Binding an archaeal MoaD family protein

The most distinctive residue of this site is the glycine at the very end of the target chain. Our target is an archaeal member of the MoaD family, small sulfur carriers that typically finish in a Gly-Gly tail. Everything said here about structure and binding comes from computation, not measurement.

Target sequence: MTSIVFRTFGNISAITKQNQMSMEFEGCTAEDFLNKLIEEFGEDMKKILFPGGSLSDLIFILINGRNIEGLEGLETKIKDGDTVSVLPMTAGG

Starting binder, 91 residues: SKKTLSFELAPDLSAKFIYEDGIITFLLLDENGNVRSELKVPKDDPDGLEKLYNAVKEFFKRNAEEYGDDAKEFIMIILNLYPTFLRMISQ

Predicted complex (target, then binder):
């Protein structure tokens, strides 16, 4: 059981109805956390995070201010007390 | 030619990177789309990240009562997305 602070932005905040919340989840990776988000918030969250079955390129994930793409991606380990931010983006052009 | 990346940091604060004709423009916008802060740097400026950091740090310093401790995270988000945007516009 990993305990974290979840920070939300944009249309993710519309689903959670708050911009920050405490969460607990089984496992220790960013992927385990995202699976917990789908379990907790359902299909609307899944469509935002995994619209084609893999993590959207327009979803930005920080753990304690560090982008997981600069770490181990979805395999990045999350520890108790971490802050995890999930931010949706819009690209143009 | 033109590329953009937009994201909402708070209900009253959005950010936007724009690339056009060799110039990156970074904007902080209010809820109505009015510009609260603007920085322009050449795409190839070796000091672009430092200039971005200084600009956003000054914005959040001047607006510290509005954003409080959230400012640190907003700065980190913006700084992490600058290299992402650089990769996007290089494709």
């Amino acid at each position: 059981m990993t305990s974290i602070v979840f920070r939300t932005f944009g249309n993710i905040s519309a689903i959670t109805k708050q911009n920050q919340m405490s969460m607990e989840f089984e496992g220790c990776t960013a992927e385990d956390f995202l699976n917990k988000l789908i379990e907790e918030f359902g299909e609307d969250m899944k469509k935002i995070l995994f619209p084609g079955g893999s993590l959207s390129d327009l979803i930005f994930i920080l753990i304690n201010g560090r982008n997981i793409e600069g770490l181990e991606g979805l395999e990045t380990k999350i520890k108790d007390g971490d802050t995890v931010s999930v931010l949706p983006m819009t690209a143009g052009g | 030619s033109k590329k953009t990346l937009s994201f909402e940091l708070a209900p009253d604060l959005s950010a936007k990177f724009i690339y056009e004709d060799g110039i990156i423009t970074f904007l902080l916008l209010d809820e109505n789309g009015n510009v609260r802060s603007e920085l322009k740097v050449p795409k190839d400026d070796p000091d672009g990240l430092e200039k971005l950091y200084n600009a956003v740090k000054e914005f959040f310093k001047r607006n510290a009562e509005e954003y409080g401790d959230d400012a640190k995270e907003f700065i980190m988000i913006i700084l992490n997305l600058y290299p992402t945007f650089l990769r996007m516009i290089s494709q």

In the starting model, the binder's first strand pairs with the target's tail, backbone to backbone, at Thr90 and Gly92. Its second helix lies across target Phe9, Phe60, Leu62, Leu87 and Met89, with salt bridges to target Arg7 and Glu69. Each mutant is built on the best design so far and compared with it.

Mutant 1. Carrying Lys2→Leu and Leu81→Arg, the binder is predicted to form a far less stable complex. Position 2, in a loop, only grazes the target's tail either way. Helix residue Leu81 rests on target Phe60 and Met89; arginine keeps Phe60 and pairs with target Glu69, but gives up Met89. The salt bridge probably cannot repay putting a charge into a hydrophobic patch.

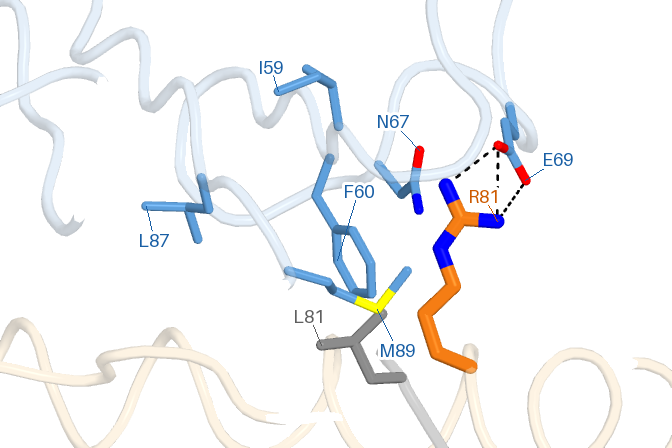
Leu81→Arg near target Phe60, Glu69 and Met89, with the old side chain gray, the new one orange and target residues blue. Only one of the repeated predictions is pictured each time, with dashes for its possible hydrogen bonds; a bond that most other predictions lack is treated as absent in the text.

Mutant 2. With Glu73→Leu and Leu81→Ile, predicted binding is tighter, and both mutations are carried forward. Helix position 73 loses its salt bridge to target Arg7 and its hydrogen bond to target Ser85, but leucine still lies against the arginine, whose stem is nonpolar. Ile81 retains target Phe60 and Met89, and binder Asn80 gains a hydrogen bond to the backbone of target Asn67. Nonpolar packing may suit position 73, though either mutation could be responsible.

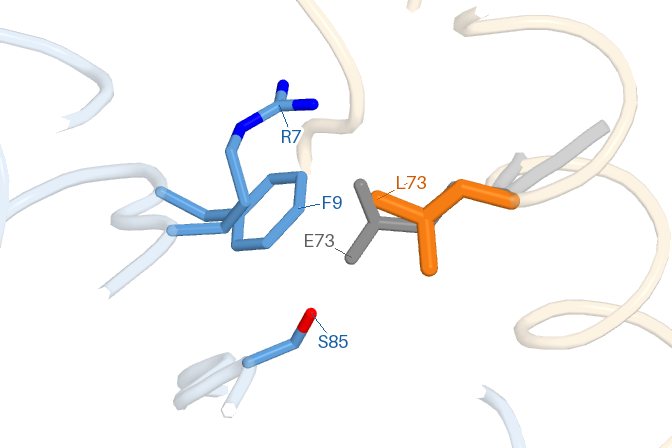
Glu73→Leu with target Arg7, Phe9 and Ser85.

Mutant 3. The binder is changed by Phe7→Arg and Leu9→Asn, and a large predicted impairment follows. On the first strand, binder Phe7 covers target Leu87 and Met89, while Leu9 sits at the fringe of target Phe9 and Leu87. The mutant cannot be placed reliably on the target, plausibly because polar groups now face an oily surface.

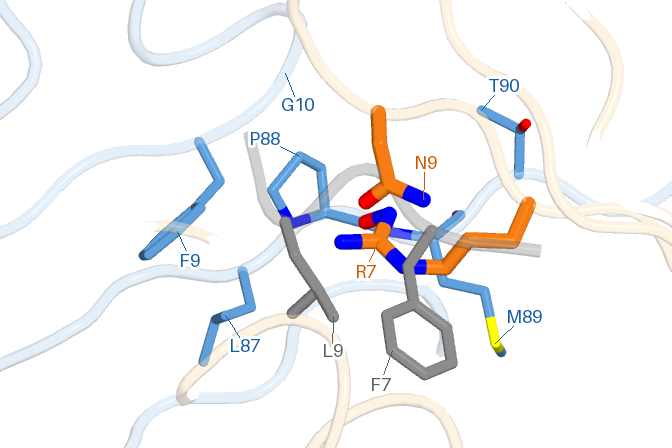
Phe7→Arg and Leu9→Asn near target Phe9, Leu87 and Met89.

Mutant 4. In a word, the prediction for Asp21→Gly with Val56→Ala is neutral. Neither the loop position 21 nor position 56 in the first helix makes lasting contact with the target, before or after. The best design so far is unchanged.

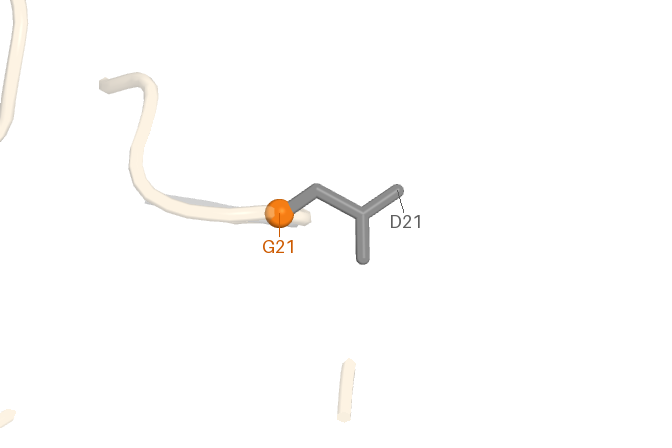
Asp21→Gly, with no target residue near enough to draw.

Mutant 5. Lys2→Gln and Glu8→Ser may leave the binder about equally potent, according to the model. Position 2 still skims target Gly92 and Gly93, and strand position 8 still skims target Phe9, Gly10 and Leu87. Exchanging polar side chains at such light contacts seems to matter little, and neither mutation is kept.

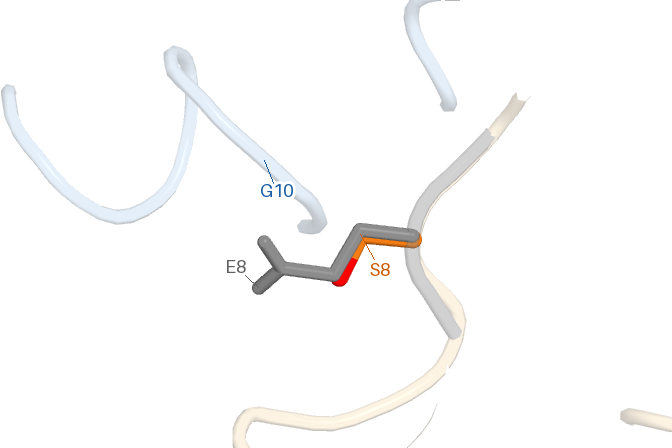
Glu8→Ser beside target Gly10.

Mutant 6. With Leu5→Phe and Ile77→Arg, the modelled complex appears much less stable. Strand residue Leu5 normally meets target Met89 and Ala91, and helix residue Ile77 nestles among target Phe9, Leu62 and Leu87. No dependable arrangement emerges for the mutant. Burying a charge at 77 is the likely problem, although the ring at 5 may also fit poorly.

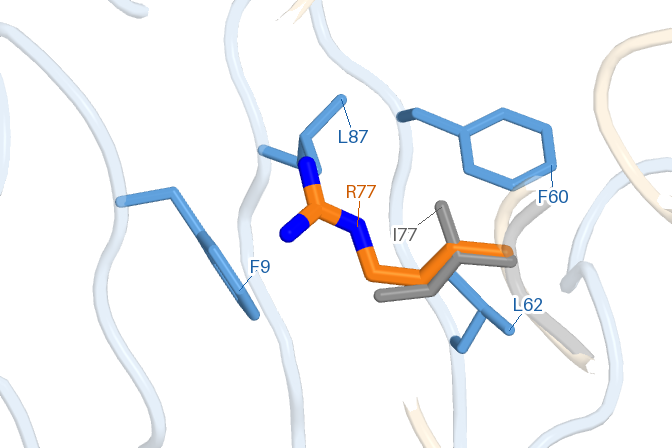
Ile77→Arg laid onto the earlier design's pose, among target Phe9, Phe60, Leu62 and Leu87.

Mutant 7. For Phe7→Val and Phe74→Glu, we expect much looser binding. The short valine keeps target Met89 but no longer reaches Leu87. Helix position 74 trades its contact with target Phe9 for a salt bridge to target Arg7, while binder Asp70 loses its own bridge to that arginine and binder Ile77 leaves Phe9. New contacts from binder Glu8 to target Phe9 and Gly10 apparently cannot replace the lost hydrophobic cover.

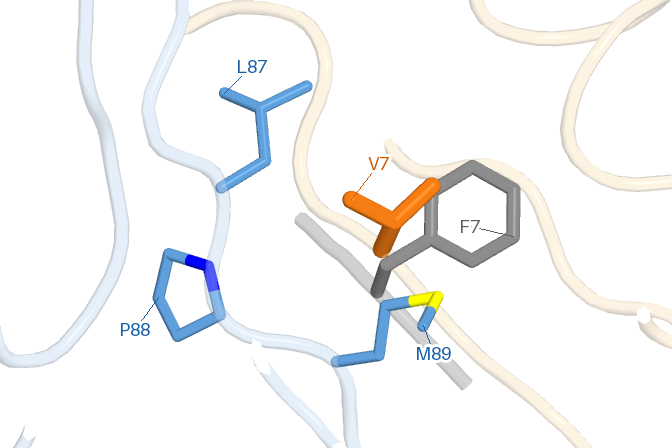
Phe7→Val with target Leu87, Pro88 and Met89.

Mutant 8. Introducing Lys2→Arg and Met76→Asn enhances predicted binding, giving a new best design so far. Arg2 settles against target Gly93 and hydrogen-bonds to its backbone. Helix residue Asn76 keeps methionine's contact with target Gly65 and adds a backbone hydrogen bond there. Glycine leaves its backbone accessible, so either bond could help, even as binder Ile77 loses target Leu62 and binder Asn80 loses its bond to target Asn67.

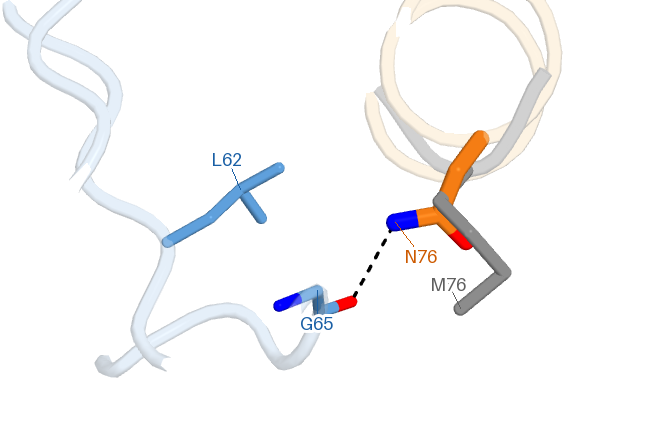
Met76→Asn with target Leu62 and Gly65.

Mutant 9. Summed up in a word, Glu8→Tyr with Asp70→Glu is predicted to be worse. Binder Glu8 by now rests on target Gly10, which tyrosine merely brushes. Helix position 70 keeps its salt bridge to target Arg7, but binder Phe74 slips off target Phe9. The larger side chains may disturb the fit at this end of the site.

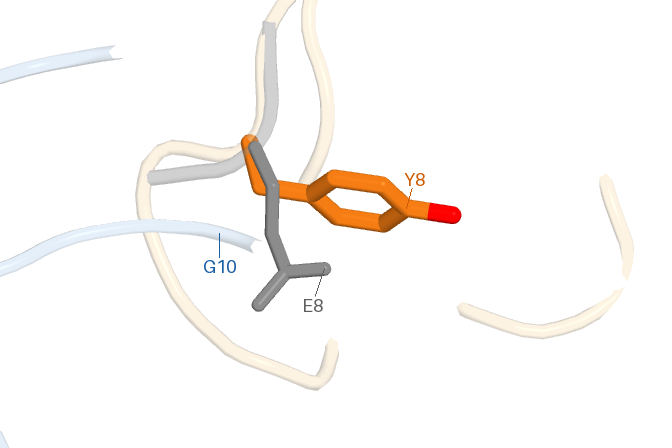
Glu8→Tyr beside target Gly10.

Mutant 10. Phe7→Leu and Phe74→Ala are expected to render the binder far less potent. Leucine still reaches target Leu87 and Met89, whereas alanine loses touch with target Phe9. This points toward the missing ring at 74, though leucine may also fill position 7 less well.

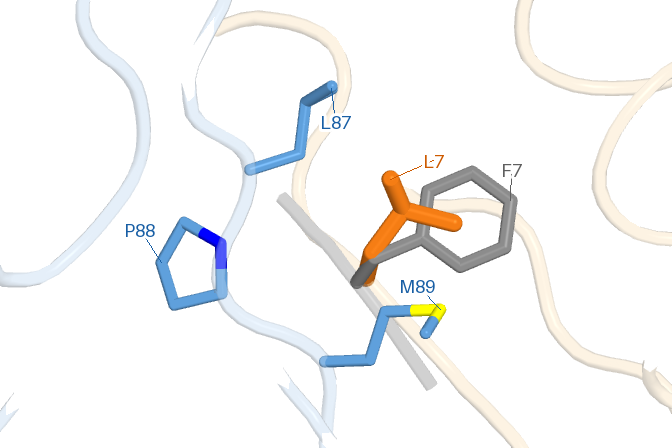
Phe7→Leu with target Leu87, Pro88 and Met89.

Mutant 11. Carrying Ser6→Tyr and Leu9→Tyr, the complex appears far less stable in the prediction. Tyr6 preserves the strand pairing with target Thr90 and leans on that residue, and Tyr9 reaches target Phe9. Other contacts are gained too, but binder Phe74 loses target Phe9 and binder Leu73 loses target Arg7. The added bulk perhaps displaces the helix, so extra contacts need not mean a better fit.

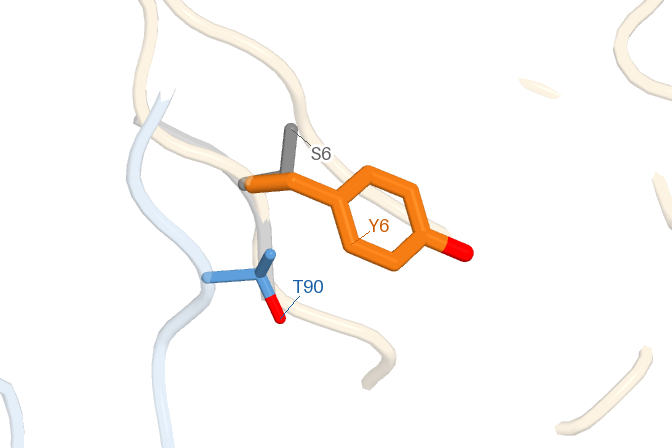
Ser6→Tyr beside target Thr90.

Mutant 12. As for Leu5→Gln and Asn80→Thr, computed binding is much looser. Glutamine retains target Met89 but loses Ala91. Helix position 80 shifts from target Phe60 to Asn67, and binder Ile77 exchanges target Leu87 for Leu62. Both a polar group beside the tail and poorer coverage of Phe60 could contribute.

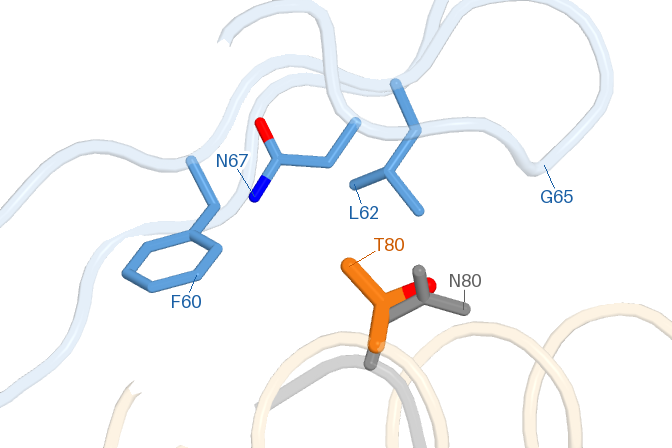
Asn80→Thr with target Phe60, Leu62, Gly65 and Asn67.

Mutant 13. The binder is changed by Arg2→Phe and Leu9→Phe, and predicted binding is impaired. A phenyl ring cannot make arginine's hydrogen bond to target Gly93, and the ring at 9 scarcely meets target Phe9. Binder Phe7 and Thr84 gain contacts, while binder Glu8 and Asn80 lose theirs with target Gly10 and Phe60, respectively. The lost bond to the tail is one plausible cause.

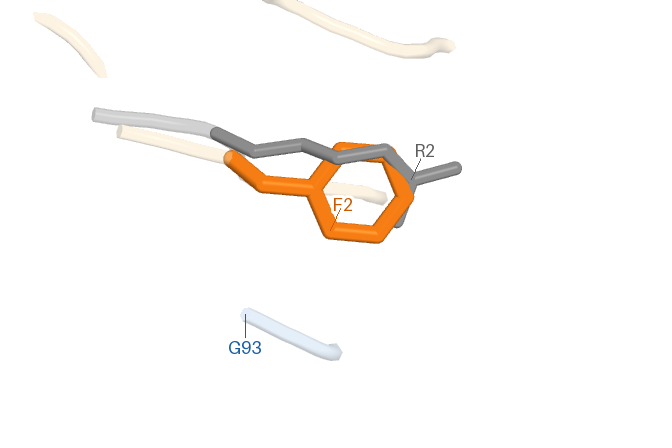
Arg2→Phe beside target Gly93.

Mutant 14. For Lys3→His with Thr84→Ile, the model's one-word verdict is better, and both join the best design so far. Strand position 3 remains at the margin of the target's tail. Helix position 84, which only grazed target Glu69, now lies against target Phe60. Extending the hydrophobic face is the likelier explanation, though the mutations are not tested separately.

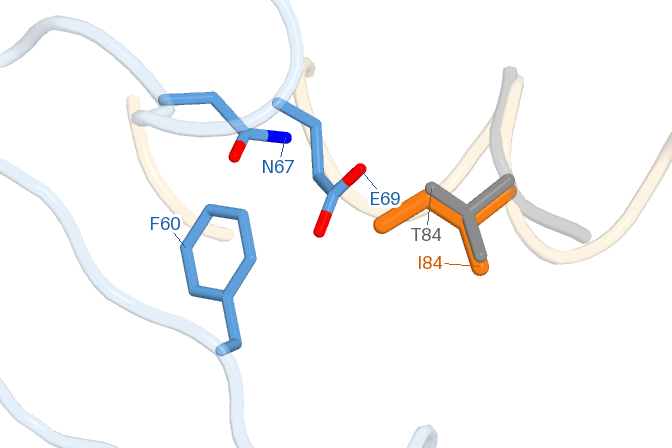
Thr84→Ile with target Phe60, Asn67 and Glu69.

Mutant 15. Asn76→His and Ile84→Lys may make the binder less potent, the prediction suggests. Histidine touches target Gly65 but lacks the hydrogen bond. Lysine leaves target Phe60 for a salt bridge with Glu69, a hydrogen bond to the Asp57 backbone and contact with Met89. As in mutant 1, a bridge to Glu69 seems not to cover the losses.

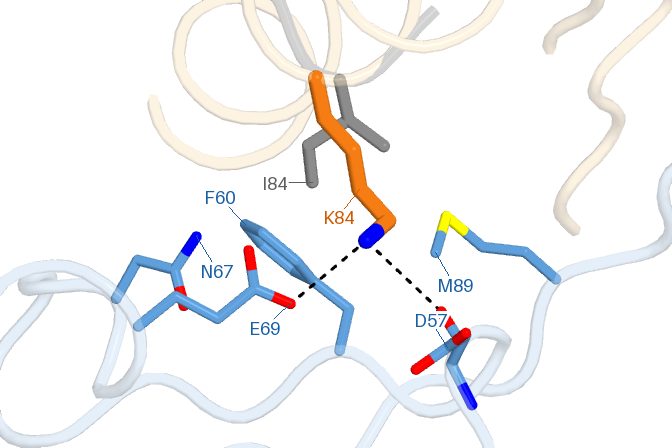
Ile84→Lys with target Asp57, Phe60, Glu69 and Met89.

Mutant 16. With Arg2→Lys and Leu73→Arg, the modelled complex is less stable. Lysine keeps the charge but loses the hydrogen bond to target Gly93. Binder Arg73 brings a positive charge up to target Arg7, and binder Asp70 loses its salt bridge there. Binder Phe74 and Ile77 also lose target Phe9 and Phe60, respectively, as might happen if repulsion nudges the helix.

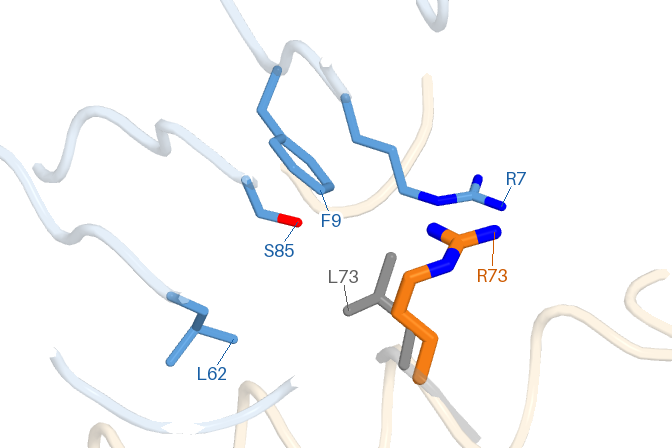
Leu73→Arg with target Arg7, Phe9, Leu62 and Ser85.

Mutant 17. Regarding Phe74→Trp and Ile81→Leu, predicted binding is looser. Tryptophan hardly engages target Phe9, whereas leucine keeps target Phe60 and Met89. Binder Phe7 shifts from target Met89 toward Phe9 and Pro88, and binder Asp70 loses its bridge to target Arg7. The larger ring may fit badly, but undoing the earlier mutation at 81 could also matter.

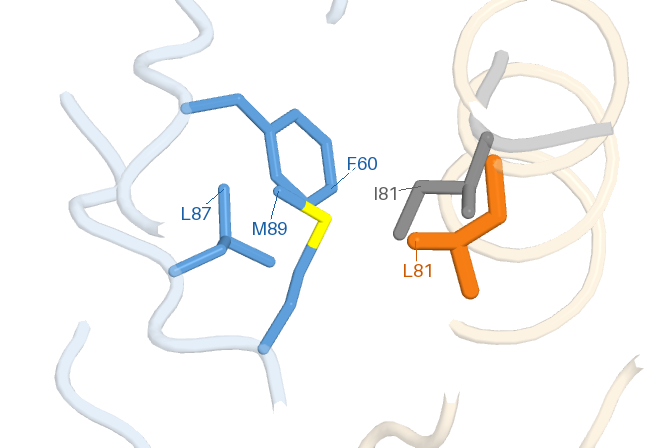
Ile81→Leu with target Phe60, Leu87 and Met89.

Mutant 18. Ser6→Thr and Leu9→Lys bring a large impairment in computed binding. Threonine maintains the pairing with target Thr90, and lysine gives up leucine's faint contact with the target. Binder Glu8, Leu73 and Ile77 also lose contacts. The small changes at the mutated positions do not explain so large a drop; Leu9 might help support the binder's own structure.

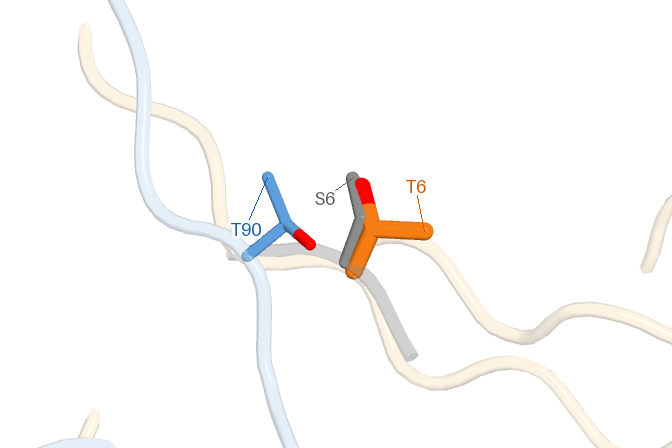
Ser6→Thr beside target Thr90.

Mutant 19. Put briefly, Ile77→Val with Asn80→Ala is predicted to be worse. Valine keeps target Phe60 but loses Phe9 and Leu87, while alanine still touches Phe60. Binder Leu73 picks up target Phe9, and binder Asn76 loses its bond to target Gly65. The smaller side chains probably underfill the middle of the interface.

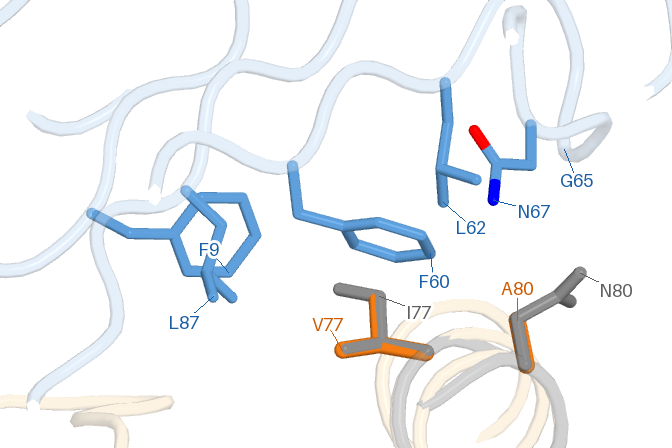
Ile77→Val and Asn80→Ala near target Phe9, Phe60, Gly65 and Leu87.

The best design overall is mutant 14, which carries Lys2→Arg, Lys3→His, Glu73→Leu, Met76→Asn, Leu81→Ile and Thr84→Ile. It is predicted to bind far better than the starting binder, with a confidently modelled interface.

Final binder: SRHTLSFELAPDLSAKFIYEDGIITFLLLDENGNVRSELKVPKDDPDGLEKLYNAVKEFFKRNAEEYGDDAKLFINIILNIYPIFLRMISQ

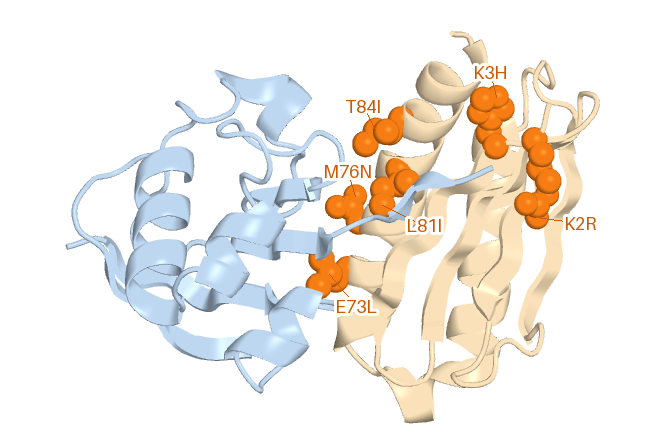
The final complex, with the target pale blue, the binder pale orange and side chains that differ from the start as orange spheres.

What does this target want? Since the mutations come in pairs, preferences at single positions are inferences. The predictions favor a binder strand that pairs through Thr4 and Ser6 with target Gly92 and Thr90, while its Leu5 and Phe7 cover target Ala91, Met89 and Leu87. On the helix, they favor phenylalanine at 74 against target Phe9, and isoleucines at 77, 81 and 84 around target Phe60, with Asn80 alongside.

At the rim, the favored binder residues are Arg2 and Asn76, which hydrogen-bond to the backbones of target Gly93 and Gly65, and Asp70 and Leu73, which offer target Arg7 an opposite charge and a nonpolar neighbor. Binder Leu9 is best retained despite its light contact, since every mutant replacing it fares worse. The predictions disfavor charges in the hydrophobic face, even when they form salt bridges, a positive residue beside target Arg7, smaller side chains at binder positions 7, 74 and 77, and bulky new rings along the strand.